Scientist: A tryptophan stands out in this site, the only one among its tyrosines, phenylalanines and loop prolines. The target is L-2-amino-thiazoline-4-carboxylic acid hydrolase from Bacillota, and the design is a helical minibinder of 66 residues.

The target sequence is: MTKQKHSEARKLYDNILKYSTHEIAEKIAYDTDLIPSSSNSEKSEWVKYVSSELEKHFEEHTIKNIRMSCYCNENGKLDESKEFIRNIYKSSNTMADFVNKMNEYGAGWYIEDGCLFTKYFSCPCPMLESVDVLPTKTWCYCTVGYNKQIFEYTFDCEVEIELLESIKTGSKQCLMKVITHNKDIIK

The starting binder is: QHVEDLPDDELAREFKNVFGVGISPDSLRLLRGQAKKVRRENPGLTNDQVVMRAYIAVIAINKARQ

Predicted starting complex, target first:
Amino acid sequence: MTKQKHSEARKLYDNILKYSTHEIAEKIAYDTDLIPSSSNSEKSEWVKYVSSELEKHFEEHTIKNIRMSCYCNENGKLDESKEFIRNIYKSSNTMADFVNKMNEYGAGWYIEDGCLFTKYFSCPCPMLESVDVLPTKTWCYCTVGYNKQIFEYTFDCEVEIELLESIKTGSKQCLMKVITHNKDIIK
Amino acid sequence: QHVEDLPDDELAREFKNVFGVGISPDSLRLLRGQAKKVRRENPGLTNDQVVMRAYIAVIAINKARQ
Repeated sequence: MTKQKHSEARKLYDNILKYSTHEIAEKIAYDTDLIPSSSNSEKSEWVKYVSSELEKHFEEHTIKNIRMSCYCNENGKLDESKEFIRNIYKSSNTMADFVNKMNEYGAGWYIEDGCLFTKYFSCPCPMLESVDVLPTKTWCYCTVGYNKQIFEYTFDCEVEIELLESIKTGSKQCLMKVITHNKDIIK
Repeated sequence: QHVEDLPDDELAREFKNVFGVGISPDSLRLLRGQAKKVRRENPGLTNDQVVMRAYIAVIAINKARQ
């Protein structure tokens, strides 16, 4: 493959290869060319193609794992972001206190049935700029991966994240349920 | 392109890129206003620096409303 592929395509290739063959990874990630100069229309078409191909070749749990591993960390920005959030958590006495502090920033988080719910009010993915709606949540699982990185670092334990709603699949928000089983986190 | 002049969804994305979290439309509106003030007073700042300082001002505003 040439070094001219868009970083999203290379990232997808590498993560498909963790679960499948070189042949399948190349077919899905590189069959339709995506380059750094690709237009928003070309990005939209590539996303739709790739999502469909992932669905043809893999079961849902594998699709989720592949796409979660494709999370964004451009120039180490995720590492800075998760340090910021962990510092707020460390300064908090209770989970309610932590959530209240995050809500001072307008995050709109809440706790229900012992689980943290986090959200976006607009789509965070630049690849979807020209997308009105997607038929499935397949592409959006990278946002789950992004949030898994944040909360595992914040709580210093393994977390599970469910993507409940996605703006680009027809909801008014992207909503995620964050589940931890570690009794050592603050309550 | 100055971050304070971006459309709402792009500004919210830049906030997420700095802080890792979403921002409500009401807080985003406050953020834009503060970002314009920060840029006017500090023309040479990067977009990330403008967002960071504007965010601190938004916290102060939201606390005062409680």

Colleague: All structures and binding outcomes here are computed, not measured. Each mutant is made from the running best and compared with it, and every replacement is in the binder.

Scientist: What happens with E to H at position 10 and N to E at position 62?

Colleague: Predicted binding is greatly reduced. In the starting binder, E10 on helix 1 lies near the like-charged target E129, and N62 on helix 3 hydrogen-bonds to the backbone of target E104. The mutant cannot be placed reliably. A glutamate could lose that bond and repel target E104, but neither replacement is tested alone.

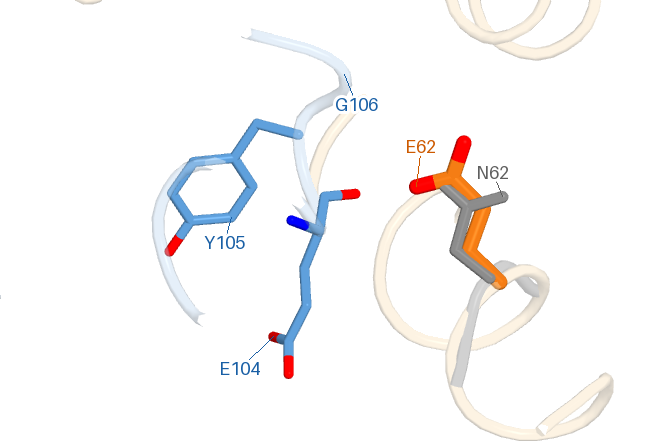
N to E at position 62, laid onto the earlier pose, with the old side chain gray, the new one orange and target E104, Y105 and G106 blue. In every panel, a dashed line is a polar contact in that particular model; only those that persist from model to model count as bonds in the text.

Scientist: And P to V at position 25 with K to R at position 63?

Colleague: The pair is predicted to destabilize the complex severely. Binder P25 on helix 2 rests against target F121, while binder K63 only grazes target E104. Losing the rigid proline against an aromatic ring may matter, though the mutant has no dependable pose to show it.

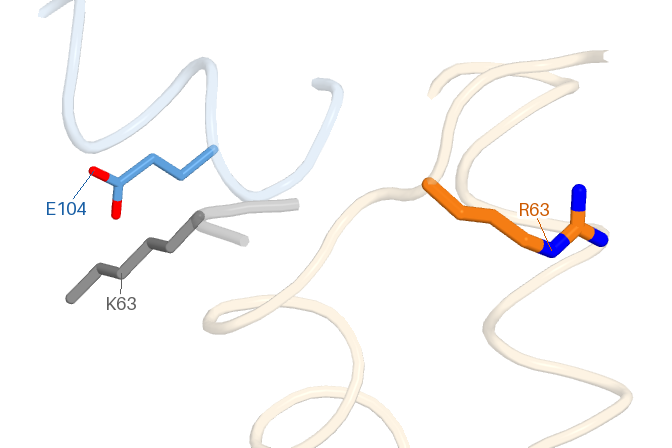
K to R at position 63, laid onto the earlier pose beside target E104.

Scientist: What about R to L at position 13 and D to Q at position 48?

Colleague: Predicted binding is sharply reduced. Binder R13 lies along target P124 and P126 and forms a salt bridge with target E129. Binder D48, on helix 3, pairs with target K77. Neutral side chains cannot make these bridges, a plausible cause, although the mutant's placement is uncertain.

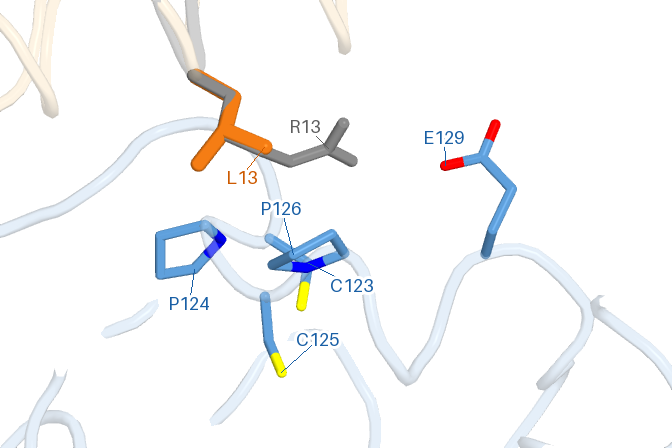
R to L at position 13, laid onto the earlier pose near target P124, P126 and E129.

Scientist: How does R to S at position 13 fare alone?

Colleague: It is predicted to destabilize the complex greatly, and no trustworthy pose emerges. Serine is short and uncharged, so it presumably neither covers the target's prolines nor reaches target E129.

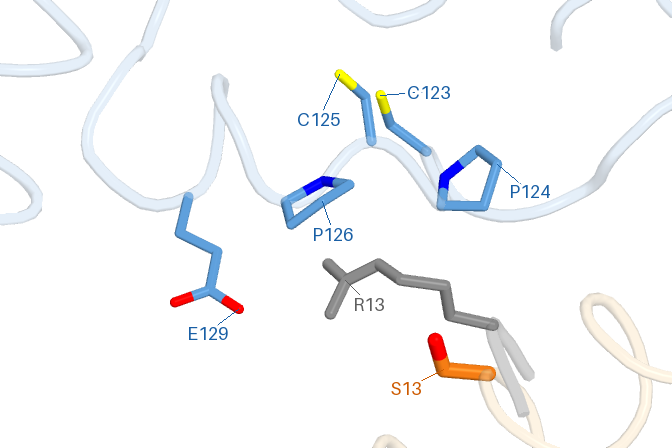
R to S at position 13, with target P124, P126 and E129.

Scientist: Take F to L at position 15, K to I at position 16 and G to F at position 22.

Colleague: Predicted binding is much reduced. Beforehand, binder K16 lies against target Y120, P124 and Y146, binder F15 skims target Y105, and the binder's loop residue G22 sits close to target G106, A107, K119 and Y120. A phenyl ring may not fit there, but with no reliable pose that is conjecture.

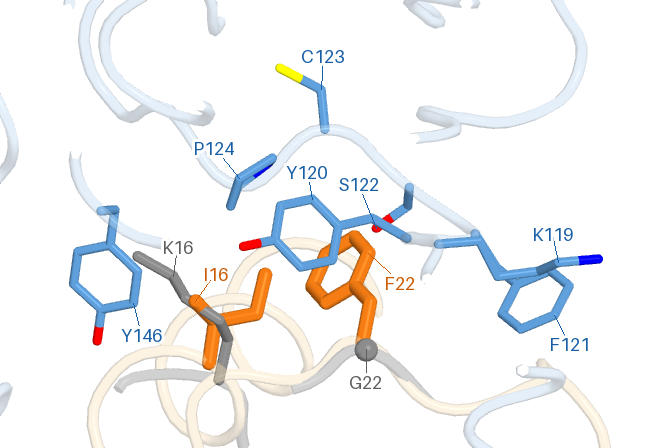
G to F at position 22 and K to I at position 16, with target K119, Y120, P124 and Y146.

Scientist: What does S to D at position 24 do?

Colleague: Predicted binding is greatly improved, and this mutant becomes the running best. In this binder loop, serine and aspartate both make a backbone-to-backbone hydrogen bond with target G106 and sit against target G106 and F121, so the contacts do not explain the gain. Aspartate often caps the start of a helix, and might steady helix 2.

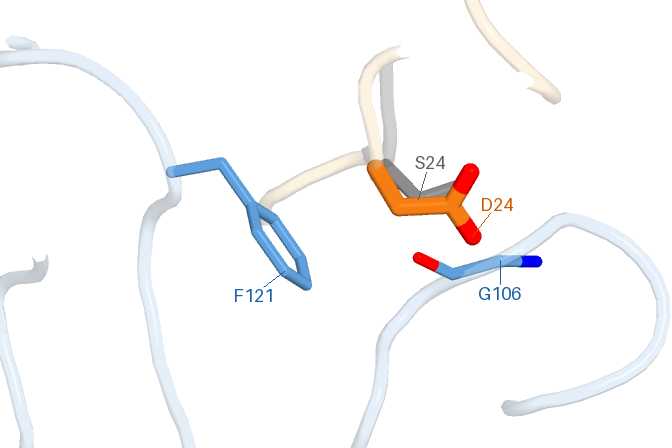
S to D at position 24, with target G106 and F121.

Scientist: How about R to V at position 13, F to L at position 19 and G to I at position 20?

Colleague: Together they are predicted to destabilize the complex strongly. Binder V13 has no lasting contact where arginine held target P124, P126 and E129. Binder L19 only brushes target F84, which the phenylalanine leaned on, while binder I20 meets target S81. The lost arginine is a likely contributor, though it is not isolated here.

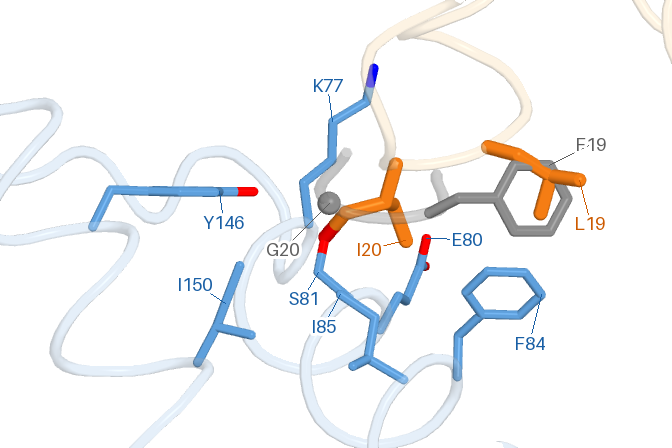
G to I at position 20 and F to L at position 19, with target S81, F84 and I85.

Scientist: And E to D at position 10, I to L at position 23 and K to R at position 63?

Colleague: Predicted binding is reduced by a wide margin. Binder D10 still faces the like charge of target E129, and binder L23, like the isoleucine, only skims target Y105, G106 and F121. Binder R63 even gains a salt bridge with target E104. The contacts leave this loss unexplained.

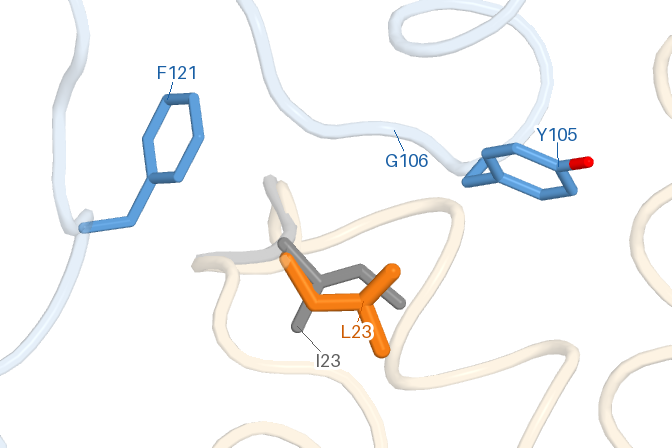
I to L at position 23, with target Y105, G106 and F121.

Scientist: What comes of F to L at position 15, K to R at position 16 and F to R at position 19?

Colleague: Predicted binding is essentially unchanged, so the running best stands. Binder R16 adds hydrogen bonds with target Y120 and Y146, and binder R19 still lies against target F84. However, binder L15 lets go of target Y105, and the bridge from binder D48 to target K77 disappears. Gains and losses may cancel.

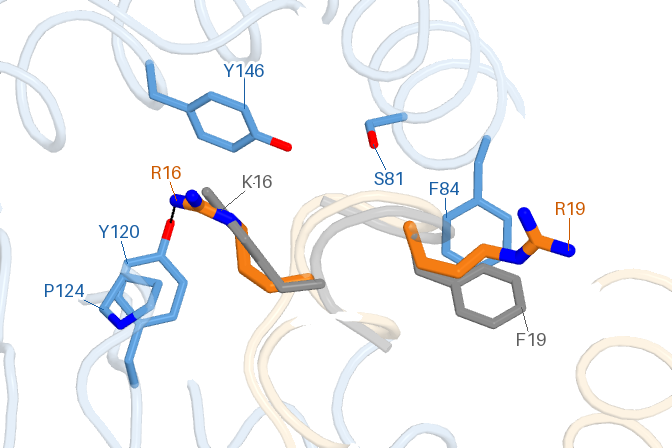
K to R at position 16 and F to R at position 19, with target F84, Y120, P124 and Y146.

Scientist: Consider R to Y at position 13, K to Y at position 16 and D to T at position 24.

Colleague: That set is predicted to destabilize the complex greatly. Binder Y13 reaches target P124 but loses target P126 and E129. Binder Y16 keeps the lysine's neighbours, and binder T24 keeps the backbone bond to target G106, with less packing there. Giving up either the arginine or the aspartate could account for it.

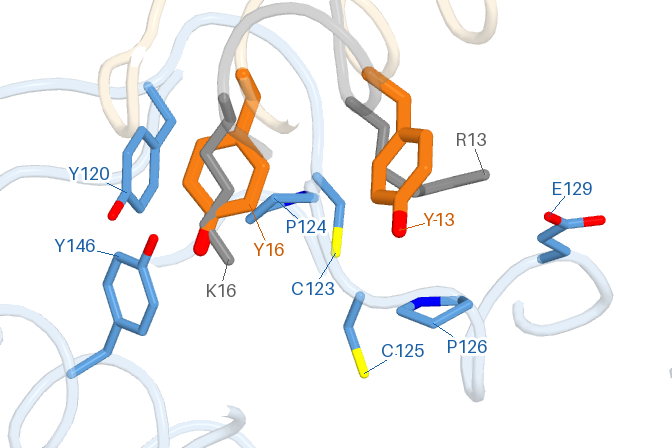
K to Y at position 16 and R to Y at position 13, with target Y120, P124, E129 and Y146.

Scientist: What about R to V at position 13 by itself?

Colleague: Predicted binding is heavily reduced. Valine still touches target P124, but the hydrogen bond to that residue's backbone goes, along with the contact with target P126 and the bridge to target E129. This binder seems to depend on arginine's reach and charge.

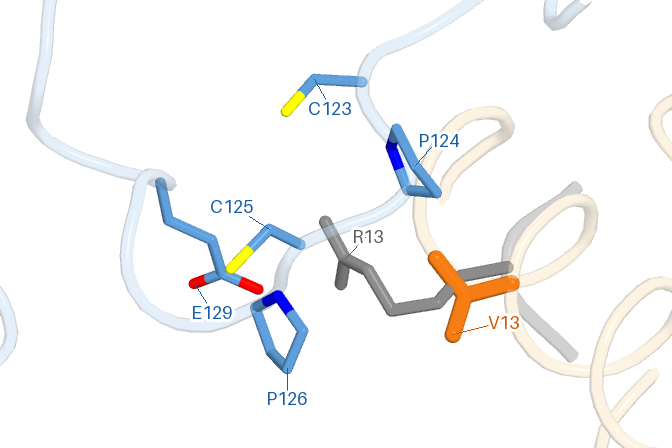
R to V at position 13, with target P124, P126 and E129.

Scientist: And D to T at position 9, F to L at position 19 and Y to A at position 55?

Colleague: These are predicted to stabilize the complex, and all are carried forward. Binder T9 eases away from target S122, and binder L19 keeps contact with target F84. On helix 3, binder A55 still meets target Y105 but leaves target F84, which binder M52 now touches. Smaller side chains may let the helices settle against these rings, though no single replacement can take the credit.

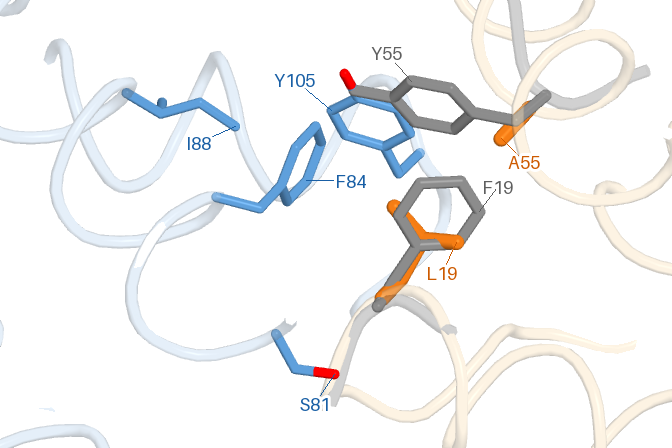
F to L at position 19 and Y to A at position 55, with target F84 and Y105.

Scientist: What follows from R to I at position 13 with V to K at position 58?

Colleague: Predicted binding is about level, and neither is kept. Of the arginine's partners, binder I13 retains only target P124. Binder K58 on helix 3 bonds to the backbone of target E104, which valine hardly reached, while binder N62 loses its own bond there. Either the lysine compensates or this running best needs arginine less; the pair cannot tell us which.

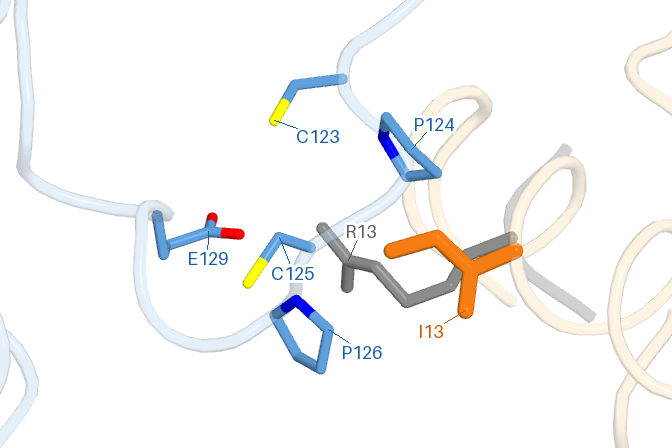
R to I at position 13, with target P124, P126 and E129.

Scientist: How do K to I at position 16 and I to Y at position 59 fare?

Colleague: Predicted binding is improved, making this the running best. Binder I16 keeps target Y120 and its own backbone bond to target Y146, but no longer lies against target P124 or Y146. Binder Y59 covers target E104 and Y105 as isoleucine did, and extends to target K101, while binder V21 picks up target I85. The broader ring may help, but the replacements are not separated.

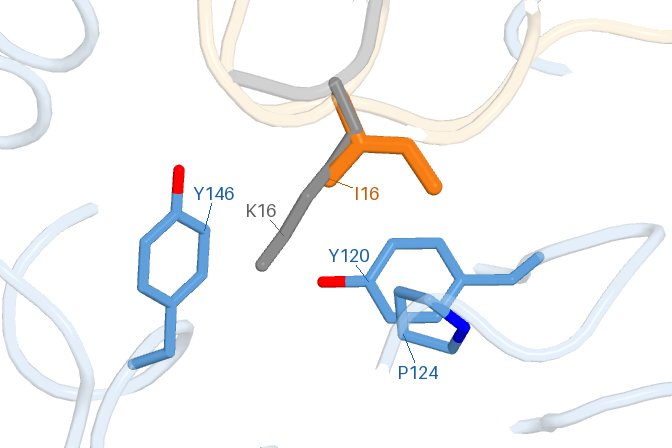
K to I at position 16, with target Y120, P124 and Y146.

Scientist: What about G to P at position 20 and Q to H at position 66?

Colleague: They leave predicted binding much the same and are not retained. Binder P20 nestles among target L78, S81, I85, Y146 and I150, where glycine made only glancing contact, and binder H66 preserves a hydrogen bond to target E104. The backbones of binder I16 and N17 lose their bonds to target Y146 and S81, perhaps offsetting the added packing.

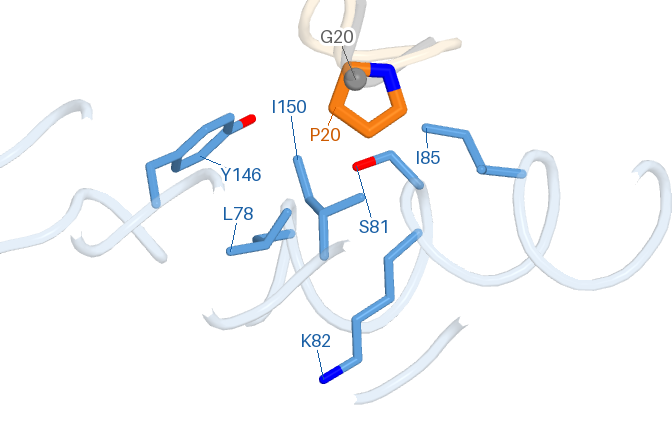
G to P at position 20, with target L78, S81, I85, Y146 and I150.

Scientist: And I to W at position 23, D to E at position 24 and S to I at position 27?

Colleague: This mutant is predicted to destabilize the complex badly. Binder W23 now presses on target Y105 and G106, binder I27 meets target G106, and binder E24 keeps the backbone bond there. Yet binder V21 loses target M102 and W109. Added bulk may shift the loop, or glutamate may cap helix 2 less well.

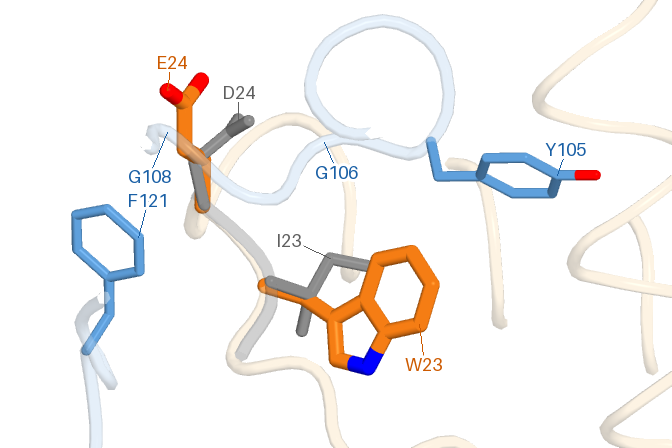
D to E at position 24 and I to W at position 23, with target Y105, G106 and F121.

Scientist: What do I to A at position 16 and V to M at position 21 give?

Colleague: Predicted binding is roughly unchanged, and the running best stays. Binder A16 loses target Y120 but keeps its backbone bond to target Y146. Binder M21 holds target M102 and trades target I85, A107 and W109 for Y105. That suggests some latitude in hydrophobic shape at both positions.

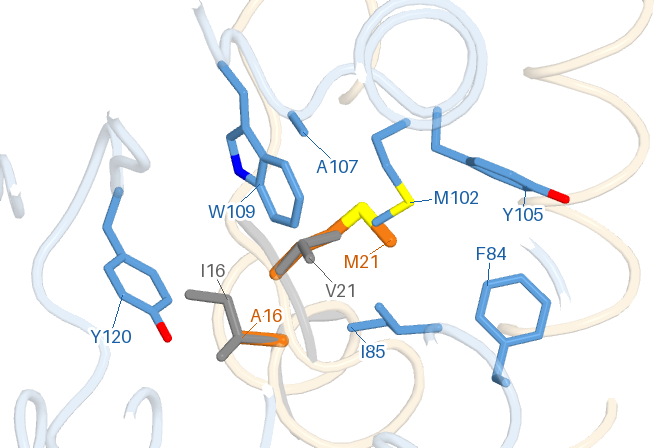
V to M at position 21 and I to A at position 16, with target M102, Y105, W109 and Y120.

Scientist: Which design is best overall?

Colleague: The one with D to T at position 9, K to I at position 16, F to L at position 19, S to D at position 24, Y to A at position 55 and I to Y at position 59. Its predicted binding is greatly improved over the start, and its interface is modelled with confidence.

Its sequence is: QHVEDLPDTELAREFINVLGVGIDPDSLRLLRGQAKKVRRENPGLTNDQVVMRAAIAVYAINKARQ

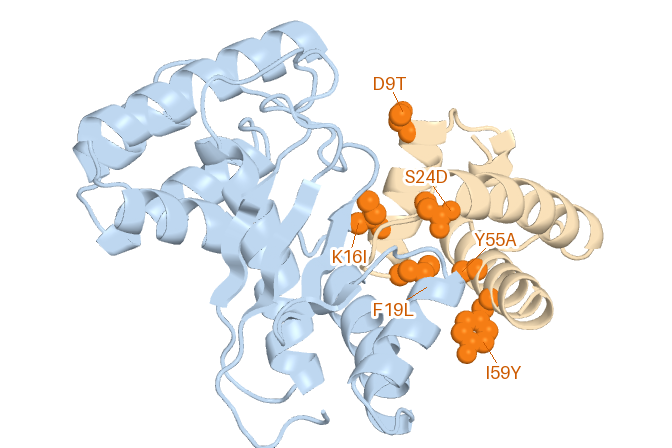
The whole final complex, with the target pale blue, the binder pale orange and the side chains that differ from the start as orange spheres.

Scientist: So what does this target want from a binder?

Colleague: The predictions most clearly favor aspartate at binder position 24, beside target G106 and F121, and arginine at position 13, spanning target P124, P126 and E129. Between the target's hydrophobic side chains, the best design places binder L19 and M52 on target F84, binder V21 against target I85, M102 and W109, and binder P25 on target F121. A small residue at position 55 and an aromatic one at 59 are favored over target Y105, though that evidence comes from combined replacements. Position 16 accepts several side chains, with its backbone bonding to target Y146, and polar residues around helix 3 engage target K77 and E104.

The predictions argue against removing binder R13, which is tolerated only in a later design alongside lysine at 58. Mutants with bulky residues at loop positions 22 or 23, valine at 25, glutamate at 62 or arginine at 63 also fare poorly, always in company with other replacements. Extra contacts alone do not ensure improved predicted binding.